# Reading the surface of TXN2 with a helical minibinder

Our target is TXN2 from Flustrina, a member of the thioredoxin family of small redox proteins.

Here is the target sequence: MALRQTAFKILNGKVWGQSLKCQQVVGRLHHGMQQRFIQTSLTNLDKFEVINIQDEKHFEEHVTQSKTPVVLDFHATWCGPCKLLAPRLEKVLSNHANPVNLVKVDVDKFEDLAIKYRVQGVPAIFAIKDGRVVDKFVGLKEEDIIEGFVEKLTS

And here is our starting binder, 67 residues long: PVSILYRINRLVYRIRRYITKRIIRYFKRTYNLRGKRLKRLYRFLFRINMRLTRYQNYLYFYYIRIA

The predicted pose of the binder on its target:
Amino acid sequence: MALRQTAFKILNGKVWGQSLKCQQVVGRLHHGMQQRFIQTSLTNLDKFEVINIQDEKHFEEHVTQSKTPVVLDFHATWCGPCKLLAPRLEKVLSNHANPVNLVKVDVDKFEDLAIKYRVQGVPAIFAIKDGRVVDKFVGLKEEDIIEGFVEKLTS
Amino acid sequence: PVSILYRINRLVYRIRRYITKRIIRYFKRTYNLRGKRLKRLYRFLFRINMRLTRYQNYLYFYYIRIA
Repeated sequence: MALRQTAFKILNGKVWGQSLKCQQVVGRLHHGMQQRFIQTSLTNLDKFEVINIQDEKHFEEHVTQSKTPVVLDFHATWCGPCKLLAPRLEKVLSNHANPVNLVKVDVDKFEDLAIKYRVQGVPAIFAIKDGRVVDKFVGLKEEDIIEGFVEKLTS
Repeated sequence: PVSILYRINRLVYRIRRYITKRIIRYFKRTYNLRGKRLKRLYRFLFRINMRLTRYQNYLYFYYIRIA
């Protein structure tokens, strides 16, 4: 049962994320005219973000160093079930009360990252909290199972 | 039906995980693999597992498409 702990020693608990600054162009049609002046830094916070990893530094910023829980999605371009799962993940995360970012890693571009997490099949979905894996699943899942997975992550 | 095929794919995945863990454990104990040699073993098994996954996903995805 301790096998997974050794695989995650490399992650070492660097916890730091950068939120994307989403500037909603639209205010409310009759209330949103005050876009910038009533929206201090607080109101342009946090929607969940979908992050496609471009390099290992990008991965460290958004996963290892993230202060918020993260859903990590290992996928591949040849993976049909991955393409079916992605919109389900996005739907569940977009409807979730707490912002949880979706980080996507292509296993063919980032073999060493996939190996670090002991990925042996795709899609492989990891729930990450404070840079540590708290739960995972592999394969296509229905939205209700994904909802439970995300709720477990955020509570 | 679809659930039977799903269950078979999950069983095959579990078997592959188990075999991969046993191979790694065996080589670490028998040959005391460390460092770069251990990384090469992980990479080799990873690439094999991805080829097998691609085949399994193709069969599963094909079945979904024709249903």

The site centers on two stretches of the target, W78 to P81 and the loop from R118 to V122. They are flanked by a helix carrying E111, D112 and I115, and by a strand and loop around V138 and K141. The binder lays two helices across this surface. Every edit is to the binder, and the residues it touches, numbered 78 and above, are the target's.

All the structures and binding effects we discuss are computed estimates, untested by experiment.

## Around the Q120 loop

We begin with Y13F. The binder's Y13, on the first helix, rests against the target's Q120 and V138. With Y13F installed, we expect an equivalent binder. Phenylalanine keeps both contacts and adds G121, while Y6 loses a hydrogen bond to K141. The hydroxyl seems dispensable here, but we carry edits forward only when they improve the prediction, so tyrosine stays.

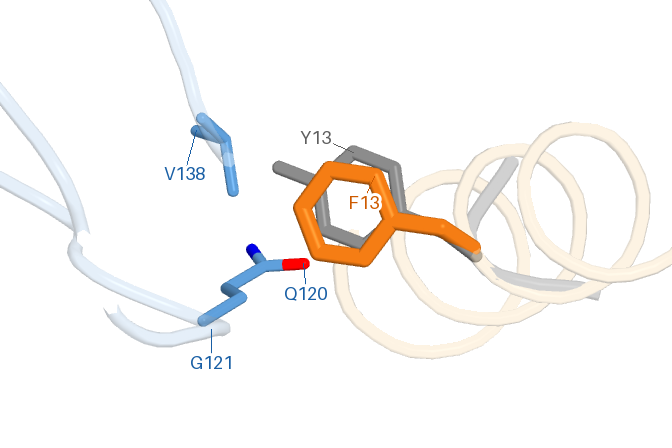
Y13F beside Q120, G121 and V138, with the old side chain gray, the new one orange and the target's residues blue. Here and below, any dashes link polar atoms that lie close in one sampled model; the discussion ignores those that don't recur across predictions.

Next comes R10W+R47Y+R54I. R10 hydrogen-bonds to the backbone of V138, close to the like charge of K141. On the second helix, R47 forms a salt bridge with E111 and R54 lies against W78. What happens to predicted binding is that it falls sharply. The binder has no reliable placement, so we can only suspect the lost salt bridge or the bulk of tryptophan.

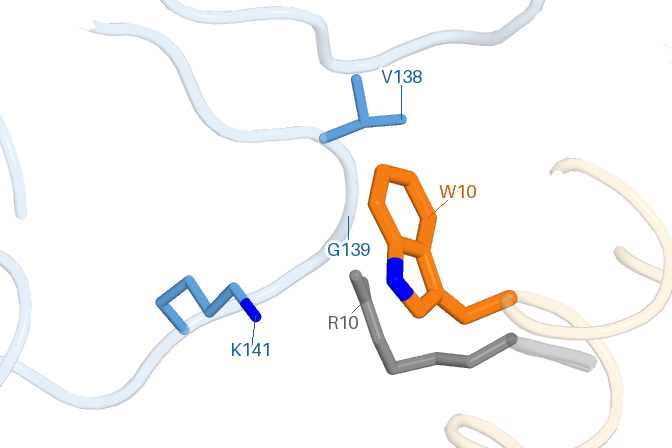
R10W with the target's V138, G139 and K141.

Now take N57D. N57, on the second helix, touches P81 and hydrogen-bonds to the backbone of V122. This edit, we note, leaves predicted affinity about as it is. Aspartate stays on P81 but, lacking an amide donor, drops the hydrogen bond, and T53 slips off G121. That bond apparently contributes little on balance.

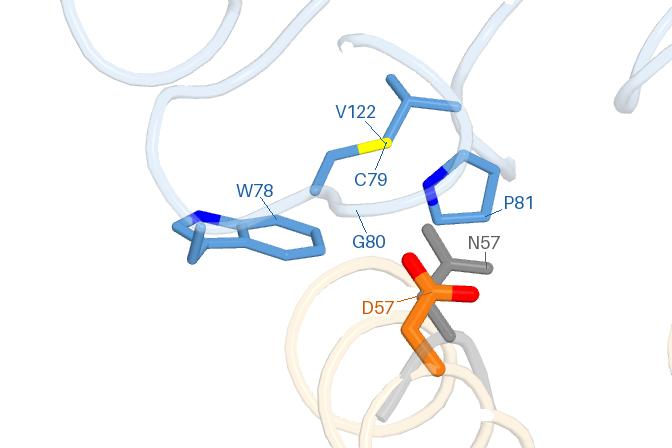
N57D among the target's W78, C79, G80, P81 and V122.

R17N+Y42R+F46T involves both helices. R17 leans on Q120, Y42 touches I115 and hydrogen-bonds to R118, and F46 covers E111, A114 and I115. The combination is a predicted loss for binding. N17 only grazes Q120, R42 brings positive charge beside R118, and T46 keeps just I115 of its old partners. New hydrogen bonds from T46 and N49 to Q120 seem not to make up for the repulsion and the thinner packing.

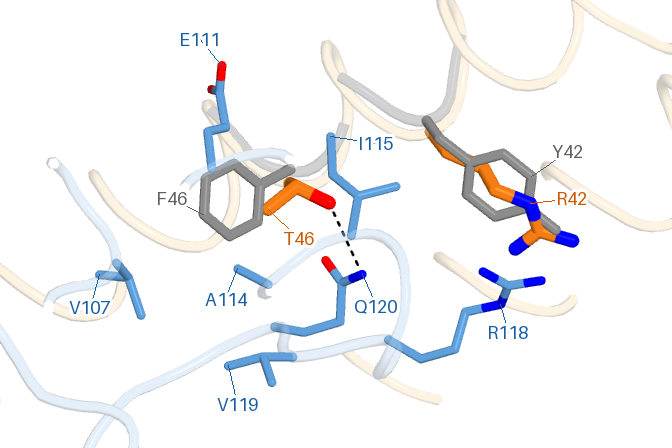
Y42R+F46T near the target's E111, A114, I115, R118 and Q120.

In Y13W+R16E+Y60I, we replace the ring on Q120 and V138, the arginine bonded to the backbone of Q120, and the tyrosine on P81. The computed outcome, against the best design so far, is a large loss. No dependable complex emerges. Glutamate cannot donate a hydrogen bond as arginine does, and tryptophan may crowd the loop, but we cannot separate the edits.

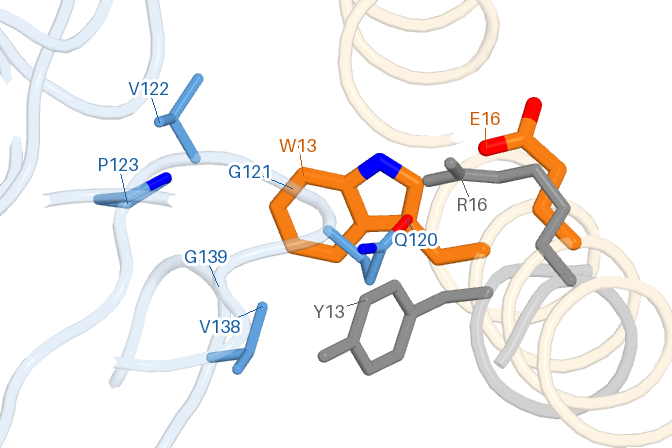
Y13W+R16E near the target's Q120, G121, V122 and V138.

What about Y13D alone, at that same contact with Q120 and V138? Modeled binding moves downward. Aspartate makes no lasting contact, and although R17 reaches V138, the binder's Y6, M50 and T53 each lose an interaction. Since phenylalanine is tolerated, the likely lesson is that this spot needs the ring's packing surface.

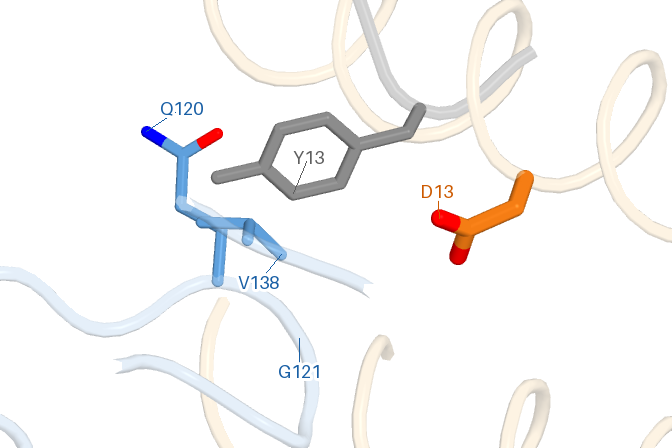
Y13D with the target's Q120, G121 and V138.

## The second helix and the binder's outlying positions

Consider R16L+F46L+T53V. R16 and T53 both hydrogen-bond to the backbone of Q120, T53 also nestles among W78, G121 and V122, and F46 covers the target's helix. With these installed, we expect a far inferior binder. Its position on the target is uncertain. Neither leucine nor valine has a side-chain donor, so losing both links to the loop is one plausible cause.

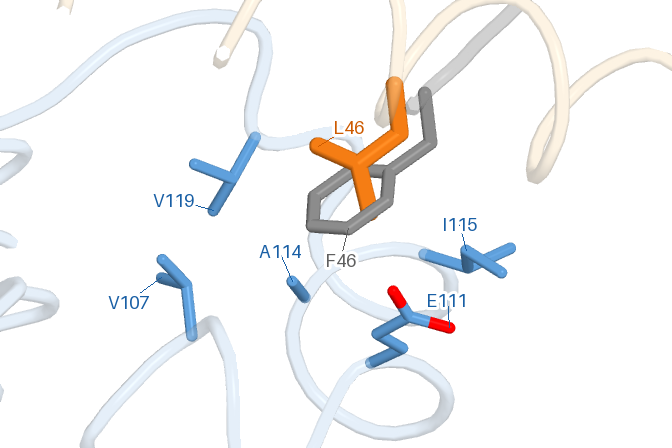
F46L near the target's V107, E111, A114, I115 and V119.

Our next design is R17K+M50Q+R54L. R17 touches Q120, R54 touches W78, and M50 sits between W78 and the stretch from V119 to G121. What predicted binding does here is drop steeply. We have no trustworthy arrangement to inspect. Polar glutamine may be poorly suited to methionine's sheltered place, though the other edits could share the blame.

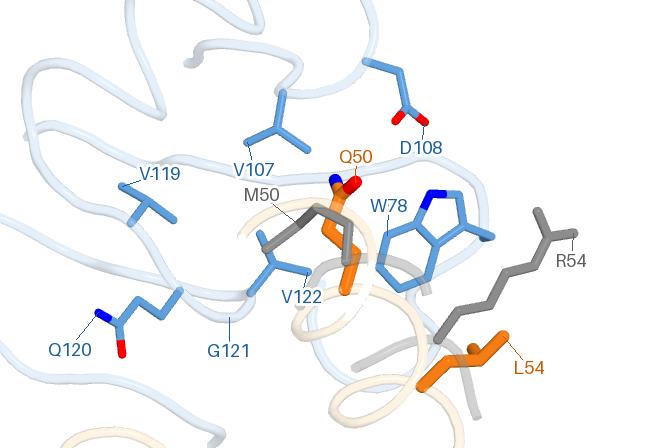
M50Q+R54L near the target's W78, V107, V119, Q120 and G121.

R25T changes a first-helix residue with no regular partner on the target. Note that it leaves computed affinity essentially unchanged. Threonine finds no partner either, which probably explains the indifference.

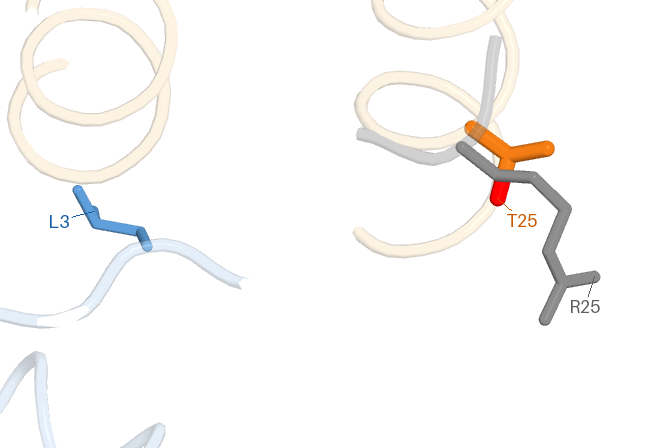
R25T with the target's L3.

Then we have R25K+R43A+T53A. R25 is uninvolved, R43 forms salt bridges with E111 and D112 while touching I115, and T53 fits between W78 and the Q120 loop. This set is a heavy predicted loss for binding. The model cannot place the binder with confidence. Because position 25 tolerates threonine, suspicion falls on the alanines, which remove both polar groups and packing surface.

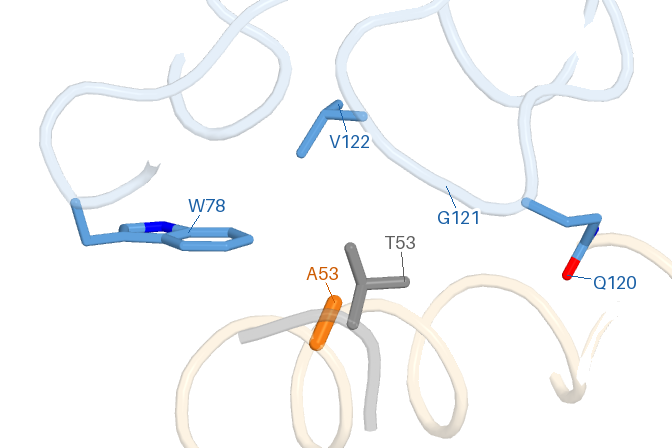
T53A among the target's W78, Q120, G121 and V122.

## Near P81 and K141

The starting sequence is still the best design so far, and we turn to F61Y. F61, late in the second helix, rests on G80. The predicted outcome is a wash. Tyrosine keeps G80 and extends to L84, but that extra reach seems to be worth little.

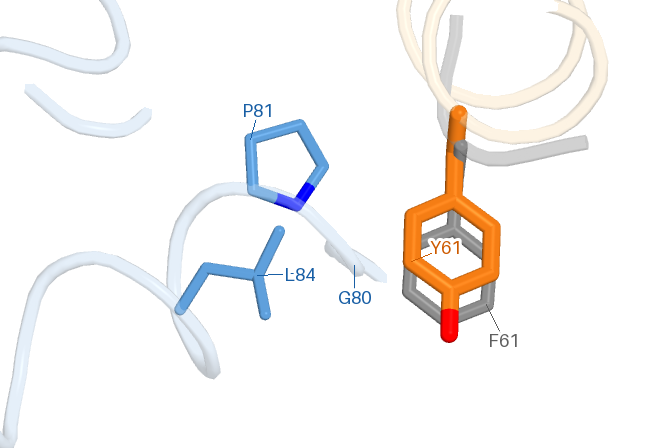
F61Y beside the target's G80, P81 and L84.

F61M replaces the same ring on G80 with a flexible, sulfur-containing chain. Per the model, binding moves strongly upward. Methionine touches G80, P81 and L84 together. It probably bends to fit this nonpolar patch in a way that neither rigid ring can. This becomes the best design so far, and M61 goes forward.

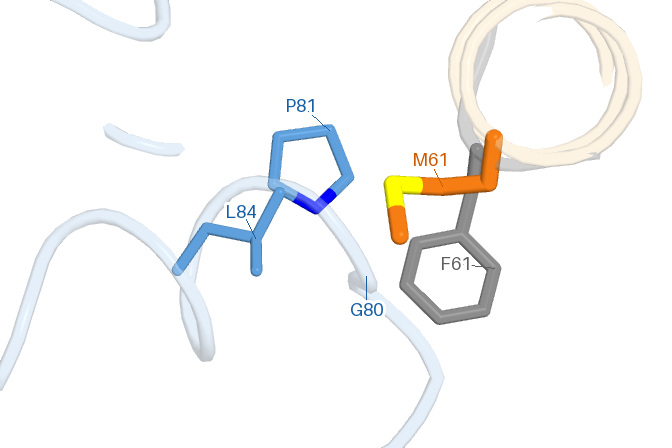
F61M beside the target's G80, P81 and L84.

On that background comes N9H+K21Q+N32G, two edits in the first helix and one in a loop, all at residues without stable target contacts. With these installed, the binder is predicted to be about equivalent. The new residues also stay clear of the target. T53 loses its hydrogen bond to Q120, which suggests that this bond alone is not decisive. We keep none of these edits.

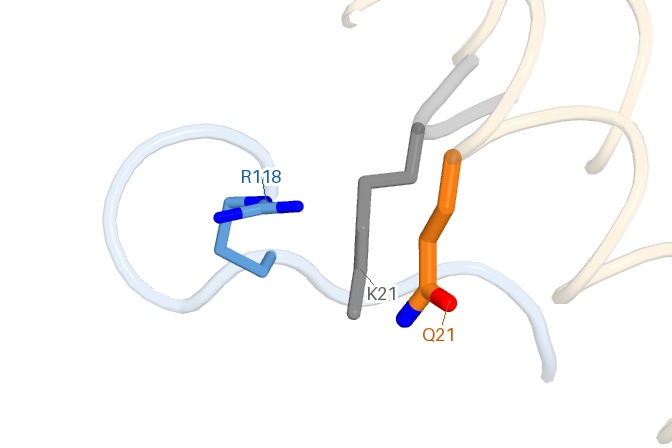
K21Q with the target's R118.

Now look at R10E+K21Q+Y60F. R10 bonds to the backbone of V138 near K141, K21 has no steady partner, and Y60 at this stage only brushes P81 and L140. What happens to predicted binding is that it goes up. E10 forms a salt bridge with K141, and F60 settles onto P81 and L140. Y6 gains a hydrogen bond to R88 and packing against L140 and K141, while Y13 lets go of Q120 and Y42 of I115. Turning repulsion into attraction and seating a nonpolar ring could both help, though neither is tested alone. All three edits join M61 in the best design so far.

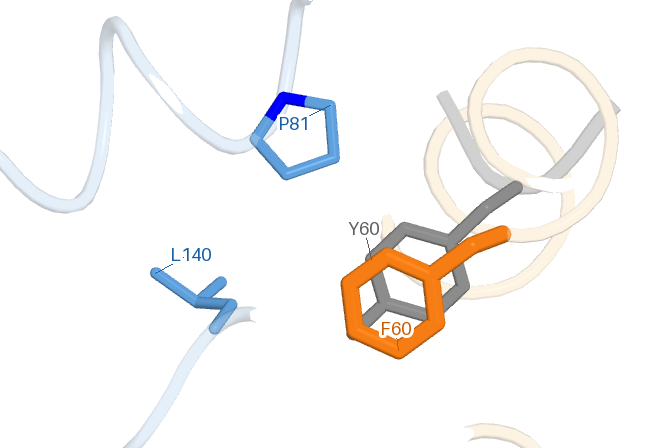
Y60F with the target's P81 and L140.

We follow with E10I+R16H+F46M. E10 pairs with K141, R16 bonds to the backbone of Q120, and F46 covers E111, A114 and I115. These edits, we note, greatly weaken predicted affinity. I10 merely skims V138 and K141, H16 has no lasting contact, and R17 and T53 lose their links to Q120. M46 keeps the ring's partners, and the binder's K39 even gains a salt bridge with D112. The lost polar interactions are therefore the likelier cause, although M46 is not cleared.

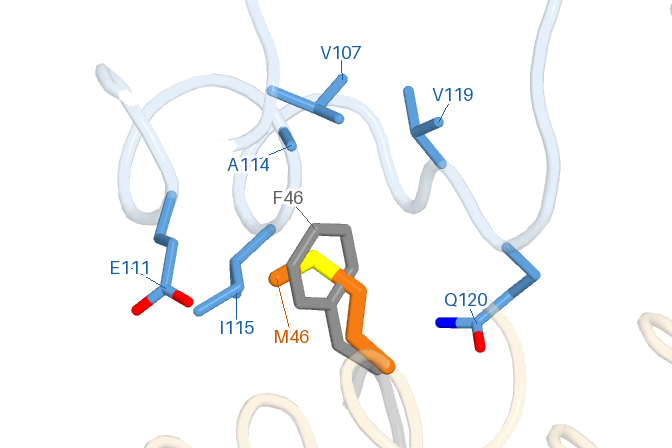
F46M near the target's E111, A114, I115 and Q120.

Take Y6E+Y13S+F60M. By now Y6 hydrogen-bonds to R88 and E142 and lies along L140 to E142. Y13 touches G121 and V138 and bonds to the backbone of V122, and F60 spans P81 and L140. The trio is a major loss for modeled binding. E6 and S13 both disengage, M60 holds only L140, and the salt bridge from E10 to K141 disappears. The rings may help hold the first helix where that charge pair can form.

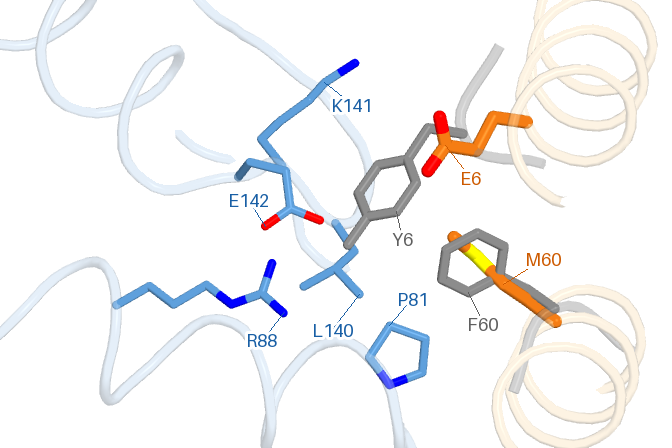
Y6E+F60M near the target's P81, R88, L140, K141 and E142.

## Arginines along the binder's helices

R17D reverses the charge of a side chain that leans on Q120. Compared with the best design so far, the predicted outcome is a draw. Aspartate hardly reaches Q120, while N49 gains a hydrogen bond to it. Either the arginine's contact is minor or the new bond offsets its loss. R17 stays.

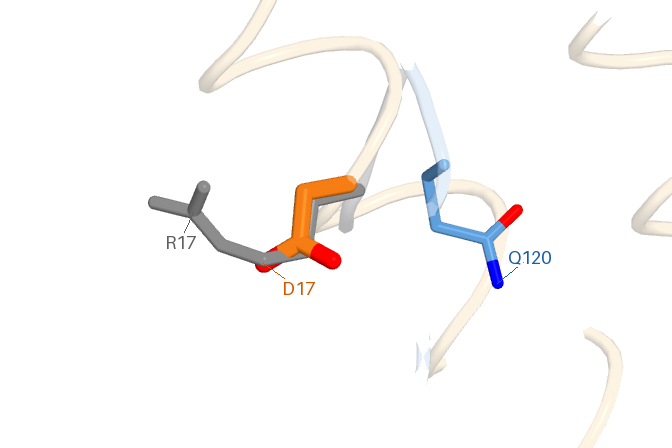
R17D with the target's Q120.

In R17L+R54W+F60M, the outgoing residues touch Q120, W78, and the pair P81 and L140, respectively. According to the model, binding moves downward. Each replacement keeps the same partners, so the contacts do not explain the decline, and we cannot assign it to any one edit.

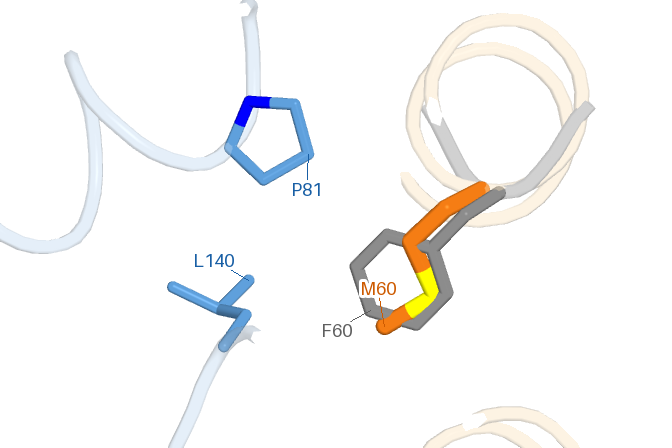
F60M with the target's P81 and L140.

R14Y puts a ring at a first-helix position with no persistent target contact. With it installed, we expect a comparable binder. Tyrosine does not engage the target either, presumably because the position lies outside the interface, and we keep R14.

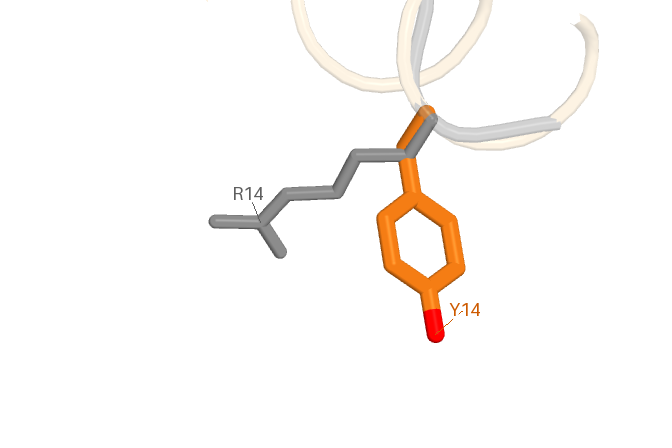
R14Y, with no target residue close enough to be drawn.

## The interface as a whole

The best design overall is R10E+K21Q+Y60F+F61M. It is predicted to bind far better than the starting design, and its interface is modeled with confidence.

Here is its sequence: PVSILYRINELVYRIRRYITQRIIRYFKRTYNLRGKRLKRLYRFLFRINMRLTRYQNYLFMYYIRIA

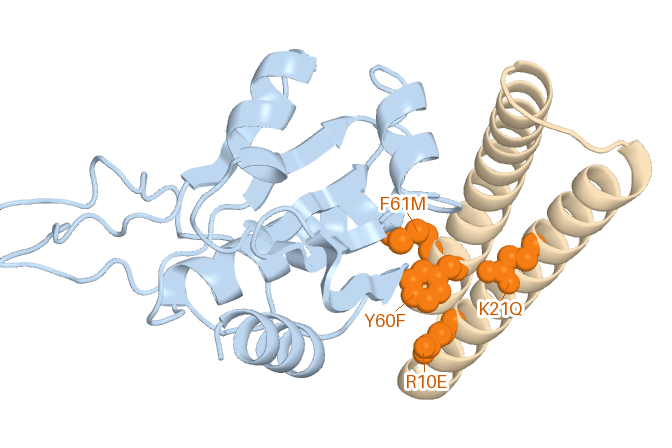
The whole final complex, with the target pale blue, the binder pale orange and the side chains of R10E+K21Q+Y60F+F61M as orange spheres.

So what does this target want? At its G80, P81 and L84 patch, the predictions favor flexible, nonpolar methionine at binder position 61, the one gain traced to a single edit. They also favor an acidic residue at 10 facing K141 and phenylalanine at 60 over P81 and L140, although those arrive together, along with K21Q. On the first helix, they support keeping tyrosine at 6, a phenylalanine or tyrosine ring at 13, and a long hydrogen-bond donor at 16 for the backbone of Q120.

For the middle of the second helix, our evidence comes from combined edits and is less specific. It favors the binder's R43 and R47 opposite the target's acidic helix, F46 over A114 and I115, and M50, T53 and R54 around W78. Binder positions 14, 17, 25 and 57 each tolerate the single edit tried there.

The predictions argue against small polar residues at 13, against positive charge beside the target's R118 or K141, and against replacing several well-seated side chains at once. They favor preserving the contacts around W78 and the Q120 loop while matching shape and charge at the edges of the site.